How can a small protein hold on to a helical surface where nonpolar side chains lie scattered among glutamines and glutamates, next to a proline-rich loop? Covering the nonpolar patches frees water, but polar groups buried along with them need new hydrogen-bond partners. This is the problem posed by a site on a Pseudomonas integrating conjugative element protein of the PFL_4709 family.

Target sequence: MLNAPLLARLQAATIICGSLALGNAHAEAWVVTDSAHPLIIPPGVEIRVILLDDQERLENQLSRNLPPSPQQAAIAAQRMVKSPEGVRLMEELAKVQQGLTDVWSAGVEKIPAVVVDRKYVVYGQPDVANALKVIERSRGQQ

Starting minibinder, 64 residues with two helices: VRVSLDDFRRDLEEFLDDFQAEVEAAGLDDGEAEDEDAGPRLFRRSQSRFIRRRLRRLMAALAQ

A model of the two together, with the target as the first chain:
């Protein structure tokens, strides 16, 4: 359907930050963006950062040091995927895919986006603290 | 839908086996016109298709 660069801008993401383990009363907050849309993230707030262009970056890392021959590259790729570095890259790719499914399930349609509890979304606000304030006002009035 | 690392690893290993078999069957040896990064370029292209296809399957599962 979409090529890889377009998928990275619309659907791709990196899962970086974990949720609060003990604070079940606290909201789960994500930021969804890419390298072209920088955000100002307030210090001291636990926020999961999903970068849509990280899938392409990780795909390139898997191929970066392969030999020039296609046959030798295929053999070397199998060896590399079993190495400690390869295992790490596969784990990161799985996390990126989890982020993409989360972004889609939350209905995120454009970037940059700030998402709370998988349902409150603010678009186009690069100051994440302000986006969080807007969401908190909306949640408090409900 | 939860992304299973074990399932992803298994799918990737199967893809790598299939890619190697295709390269061998096509006879892409030193006799073909080869540039400095033909191996990495072909692998990246095939890998990107694999990853996108896998992602589409995950998203389809979410719609159910």
């Amino acid at each position: 359907m979409l090529n890889a660069p377009l998928l990275a801008r619309l659907q791709a993401a990196t899962i970086i930050c974990g949720s609060l383990a003990l604070g079940n009363a606290h909201a789960e907050a994500w930021v969804v963006t890419d390298s072209a849309h920088p955000l100002i993230i307030p210090p001291g707030v636990e926020i999961r950062v999903i970068l849509l262009d990280d899938q392409e970056r990780l795909e390139n890392q898997l191929s970066r040091n392969l030999p020039p021959s296609p046959q030798q590259a295929a053999i070397a790729a199998q060896r590399m995927v079993k190495s400690p570095e390869g295992v790490r890259l596969m784990e990161e790719l799985a996390k990126v895919q989890q982020g993409l499914t989360d972004v889609w399930s939350a209905g995120v349609e454009k970037i940059p986006a700030v998402v709370v509890d998988r349902k409150y979304v603010v678009y186009g606000q690069p100051d994440v603290a302000n986006a969080l304030k807007v969401i908190e006002r909306s949640r408090g009035q409900q | 839908v939860r992304v299973s690392l074990d399932d992803f690893r298994r799918d990737l290993e199967e893809f790598l086996d299939d890619f190697q078999a295709e390269v061998e069957a096509a006879g892409l040896d030193d006799g073909e016109a080869e540039d400095e990064d033909a191996g990495p370029r072909l692998f990246r292209r095939s890998q990107s298709r694999f990853i996108r296809r896998r992602l589409r399957r995950l998203m389809a599962a979410l719609a159910q």

All structures and binding changes here come from computation, not experiment. Each mutant is made from, and compared with, the parent, meaning the best design so far.

What does E34S do in the loop between the binder's helices?

Prediction: It is tolerated, and the parent stays. Neither glutamate nor serine keeps steady contact with the target, which probably explains why the charge is dispensable.

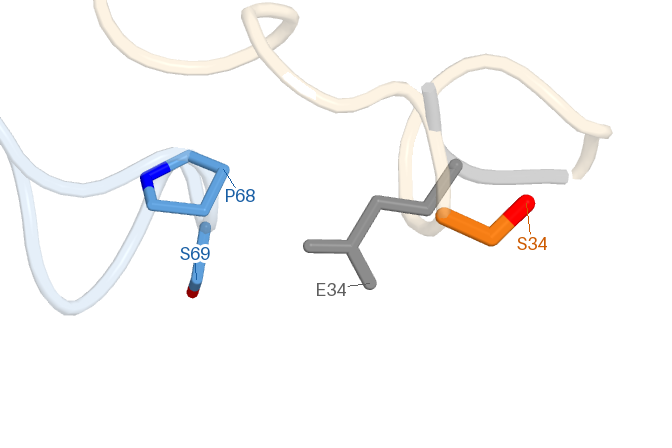
E34S near target P68 and S69, with the old side chain gray, the new one orange and target residues blue. Throughout, dashed lines are the polar contacts of just the one model drawn; a bond that most other predictions lack is treated as absent in the text.

How does G39W, early in the second helix, fare?

Prediction: It ranks far lower and is dropped. The parent's glycine makes a backbone-to-backbone hydrogen bond with target P68, whereas the mutant cannot be placed reliably. So close an approach likely leaves no room for tryptophan.

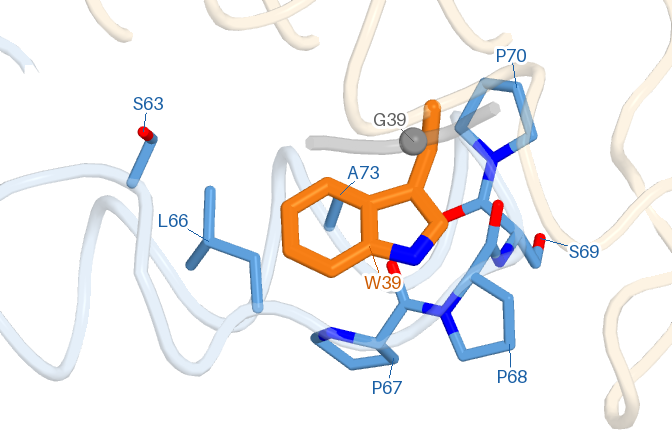
G39W overlaid on the parent's pose, beside target L66, P68 and P70.

What follows from I51L, farther along that helix?

Prediction: Predicted binding is much stronger, and this mutant becomes the parent. Leucine keeps isoleucine's contacts with target Q55 and E59 and shows a backbone hydrogen bond to target Q97, while binder F8 gains target A94. Moving the side-chain branch away from the backbone may improve the fit, and leucine also suits helices better.

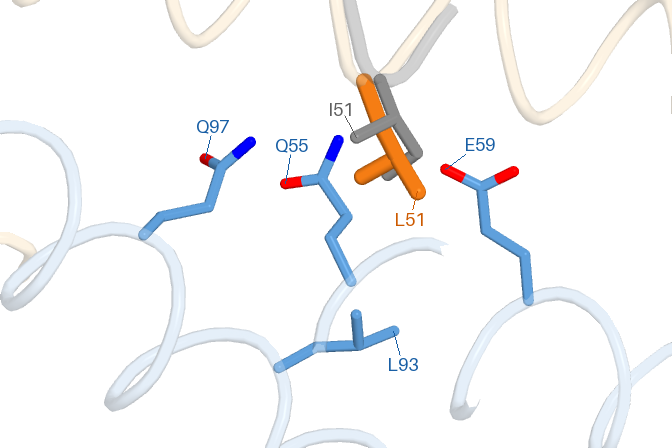
I51L among target Q55, E59, L93 and Q97.

What about L62A, near the binder's C terminus?

Prediction: It ranks higher and is carried forward. Leucine rests on target T101, whereas alanine only grazes T101, W104 and S105. Binder V1, L51 and L58 gain contacts with target T101, L93 and Q97, respectively, so a smaller residue may let other parts settle closer.

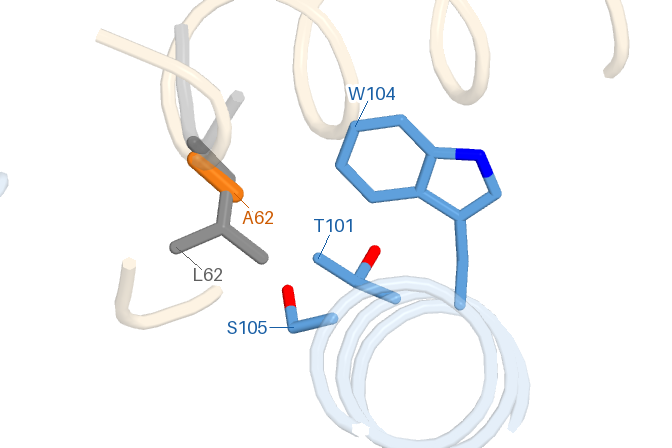
L62A beside target T101, W104 and S105.

Does shortening a loop side chain with E36D matter?

Prediction: The ranking hardly moves, so the parent stays. Both acidic residues only brush target P68, and a new hydrogen bond from binder R44 to target S63 brings no clear advantage.

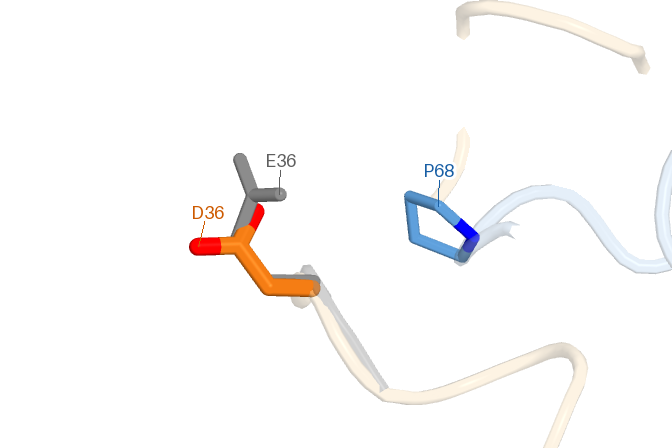
E36D near target P68.

How does E32L+Q64H, in the loop and at the chain's end, compare?

Prediction: The pair is tolerated but not kept. Unlike glutamate, L32 reaches target P70, while binder position 64 has no lasting contact either way. Binder V1 loses target T101, possibly offsetting the added nonpolar contact.

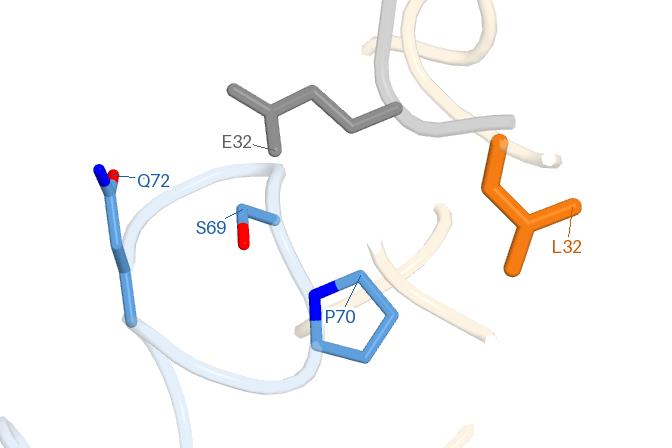
E32L near target S69, P70 and Q72.

What happens with D37S+L55H, in the loop and second helix?

Prediction: This mutant is predicted to bind far worse and is discarded. Binder position 37 skims target P68 as before. Histidine retains leucine's contact with target L100 and hydrogen-bonds to T101, but binder V1 and V3 lose packing against target T101, A94 and Q98. A polar ring at position 55 may disturb the binder's N terminus, although neither mutation is tested alone.

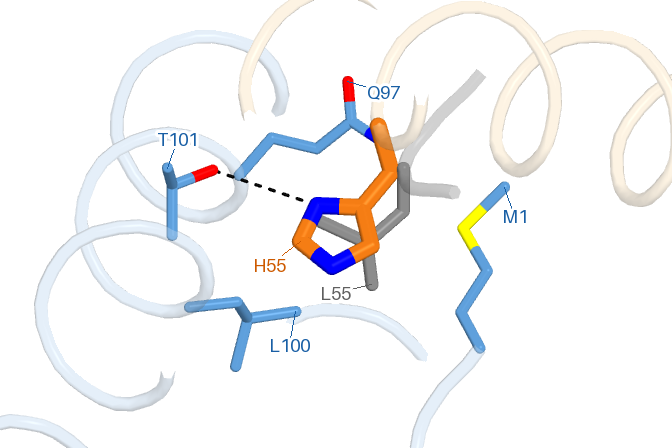
L55H among target Q97, L100 and T101.

What does A38S do at the start of the second helix?

Prediction: Predicted binding is about the same, and alanine stays. It lies against target P70, whereas the more polar serine only skirts P68 and P70, suggesting that this small contact contributes little.

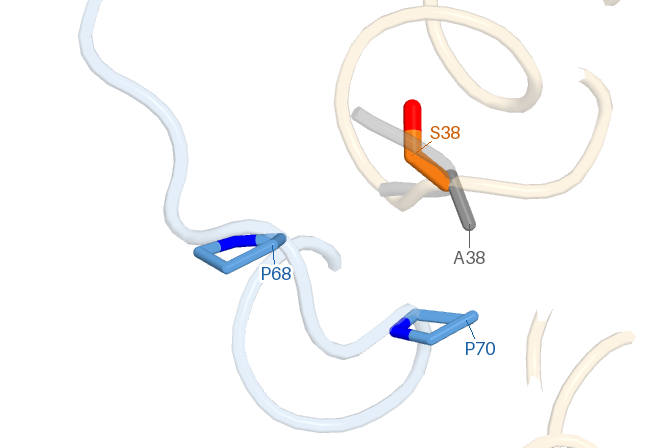
A38S beside target P68 and P70.

How does L51R fare opposite target E59?

Prediction: It comes out behind in the prediction, so leucine remains. Arginine still meets target Q55 and E59 and forms a salt bridge with the latter, but loses the contact with target L93 and the backbone hydrogen bond to Q97. The charge pair apparently cannot replace leucine's nonpolar fit.

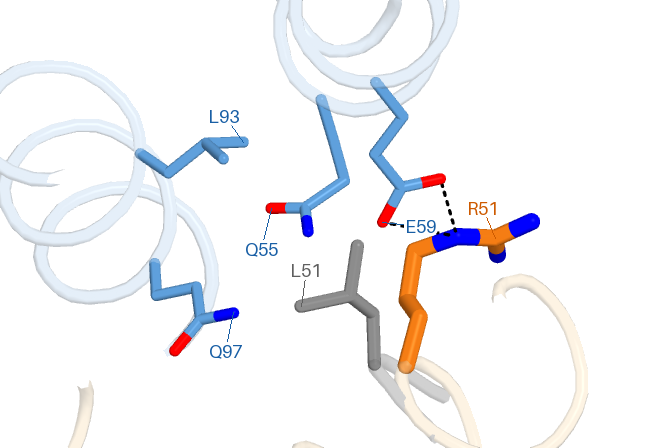
L51R among target Q55, E59, L93 and Q97.

What is the effect of G39F+R54T, both in the second helix?

Prediction: The pair is predicted to be severely damaging and is dropped. In the parent, G39 and R54 hydrogen-bond to target P68 and Q97, respectively; the mutant has no dependable bound arrangement. Crowding at position 39 would agree with G39W, though R54T may contribute.

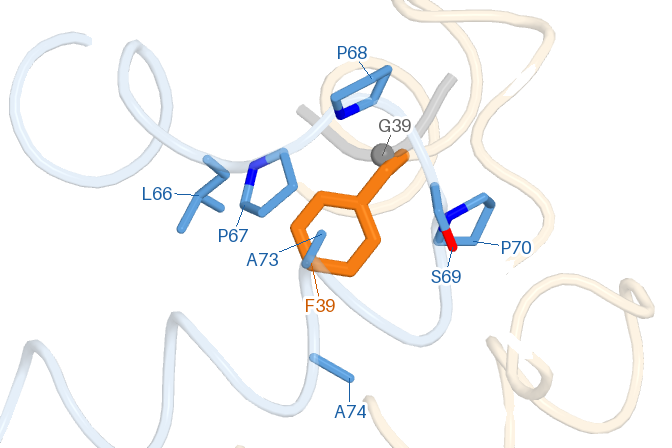
G39F overlaid on the parent's pose, near target P68, P70 and A73.

Where does F19I, in the first helix, rank?

Prediction: It ranks far lower, so phenylalanine stays. Isoleucine keeps the contact with target A74 and adds Q78, yet binder V3 loses its backbone hydrogen bond to target Q98, and binder L5 leaves target E91. Replacing the flat ring with a branched side chain may shift how the whole helix sits.

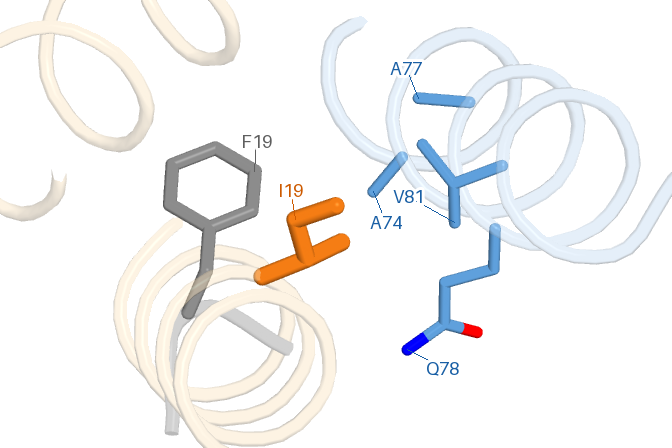
F19I with the parent overlaid on the mutant's pose, near target A74, A77, Q78 and V81.

What does V23T change, one turn along?

Prediction: It is tolerated, without displacing the parent. Threonine resembles valine in shape, which probably preserves the contacts with target P70 and Q71. An added backbone hydrogen bond to Q71 gives no evident benefit.

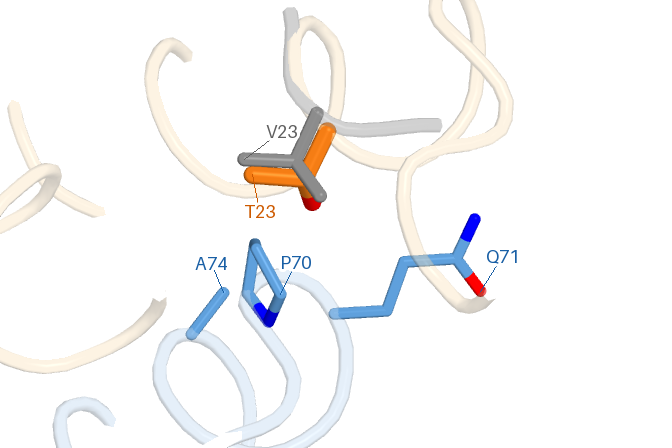
V23T beside target P70, Q71 and A74.

How does L28F+F43G, in the loop and second helix, turn out?

Prediction: Predicted binding is much weaker, and neither mutation is kept. The parent's L28 touches target P70, and its F43 spans target S63, L66 and A77; the mutant's placement is uncertain. Glycine removes that ring and tends to loosen helices, a plausible cause that cannot be separated from L28F.

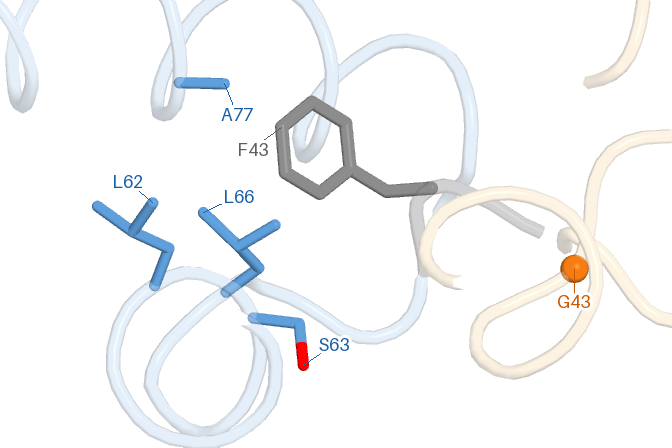
F43G overlaid on the parent's pose, facing target L62, S63, L66 and A77.

Does removing a loop charge with D35Q matter?

Prediction: The mutant ranks level with the parent, which stays. Aspartate only grazes target P68 and glutamine finds no steady partner, so little seems to be at stake here.

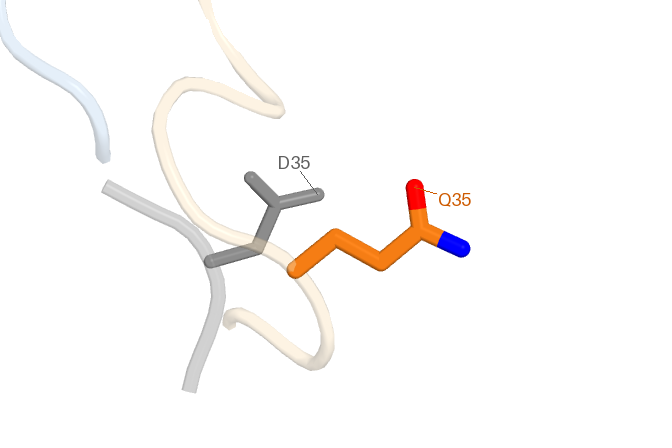
D35Q, with no target residue close enough to be drawn.

What comes of Q20E+E36G, in the first helix and loop?

Prediction: Predicted binding is essentially unchanged, and the pair is left out. Glutamate keeps glutamine's contact with target A74 and adds a hydrogen bond to Q78, while binder position 36 still just brushes target P68. The new bond may merely replace one with water.

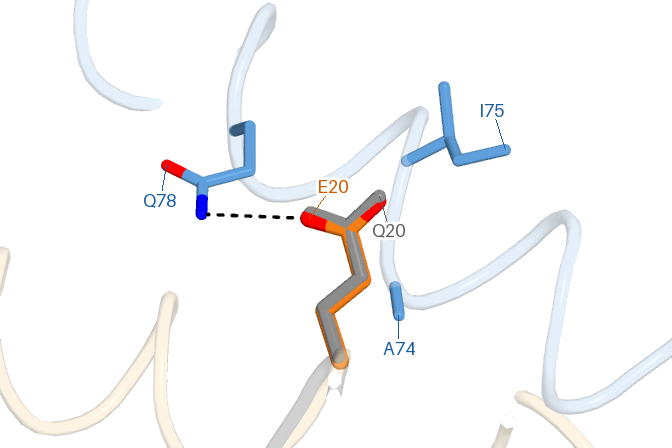
Q20E beside target A74, I75 and Q78.

How does L42V, in the second helix, compare?

Prediction: It ranks about the same, and leucine is retained. Both side chains make only glancing contact with target P70 here, so trimming a carbon probably costs little.

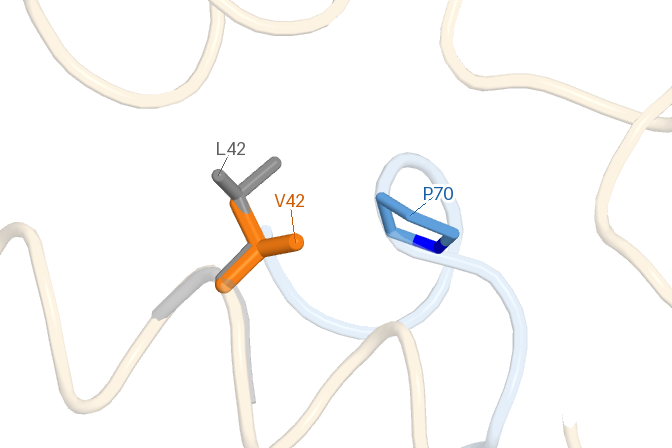
L42V near target P70.

What does Q47L+M59R do along the second helix?

Prediction: The pair is predicted to be advantageous, and this mutant becomes the parent. Leucine meets target E59 and L62 as glutamine does, perhaps matching the nonpolar L62 better. Arginine keeps methionine's contact with target W104 and adds a hydrogen bond to the backbone of target L100. Either mutation, or both, could be responsible.

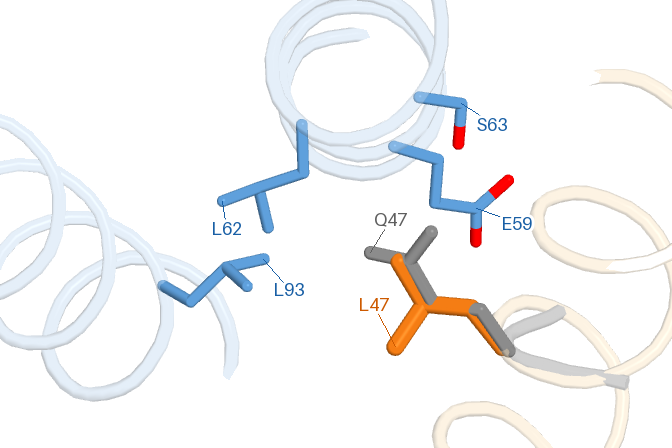
Q47L among target E59, L62, S63 and L93.

What about R54Y, in the same helix?

Prediction: It is tolerated but not adopted. Arginine's hydrogen bond to target Q97 gives way to a light touch from tyrosine. New contacts from binder V3 and L55 to that same glutamine may compensate.

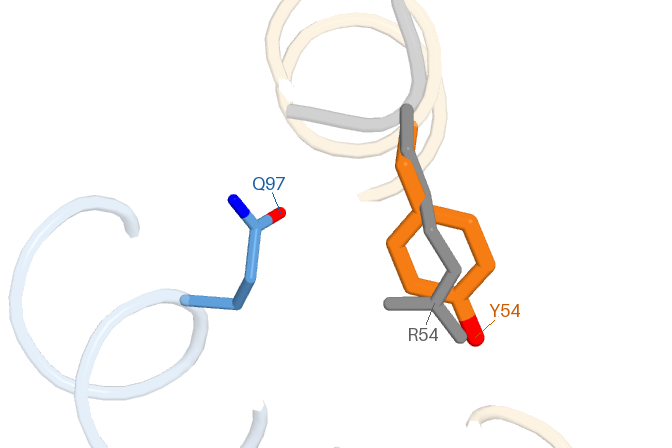
R54Y beside target Q97.

The best design overall carries I51L+L62A+Q47L+M59R. It ranks far higher than the start, and its interface is modelled with confidence.

Final sequence: VRVSLDDFRRDLEEFLDDFQAEVEAAGLDDGEAEDEDAGPRLFRRSLSRFLRRRLRRLRAAAAQ

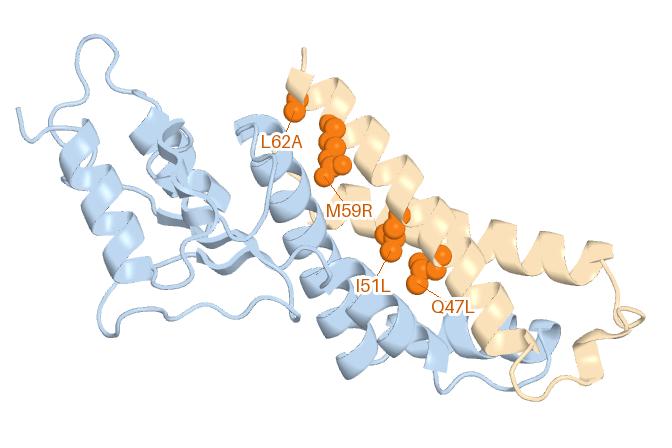
The final complex, with the target pale blue, the binder pale orange and side chains that differ from the start as orange spheres.

The predictions favor a binder that lays well-fitted nonpolar side chains along the target's helices and brings its backbone close to the proline-rich loop. That means glycine at binder position 39 against target P68, phenylalanine at 19 over target A74, and leucine at 51 between target Q55, E59 and L93. A small residue is preferred at binder position 62. Paired mutations suggest, less firmly, phenylalanine at 43, leucine at 47 and 55, and arginine at 59 beside target W104.

Binder loop positions 34 to 36 accept the changes tried, as do 23, 38 and 42. The predictions argue against bulky rings at 39, isoleucine at 19 or 51, arginine at 51, and probably glycine at 43 or histidine at 55. On this surface, they favor preserving nonpolar fit over trading it for an extra hydrogen bond or salt bridge.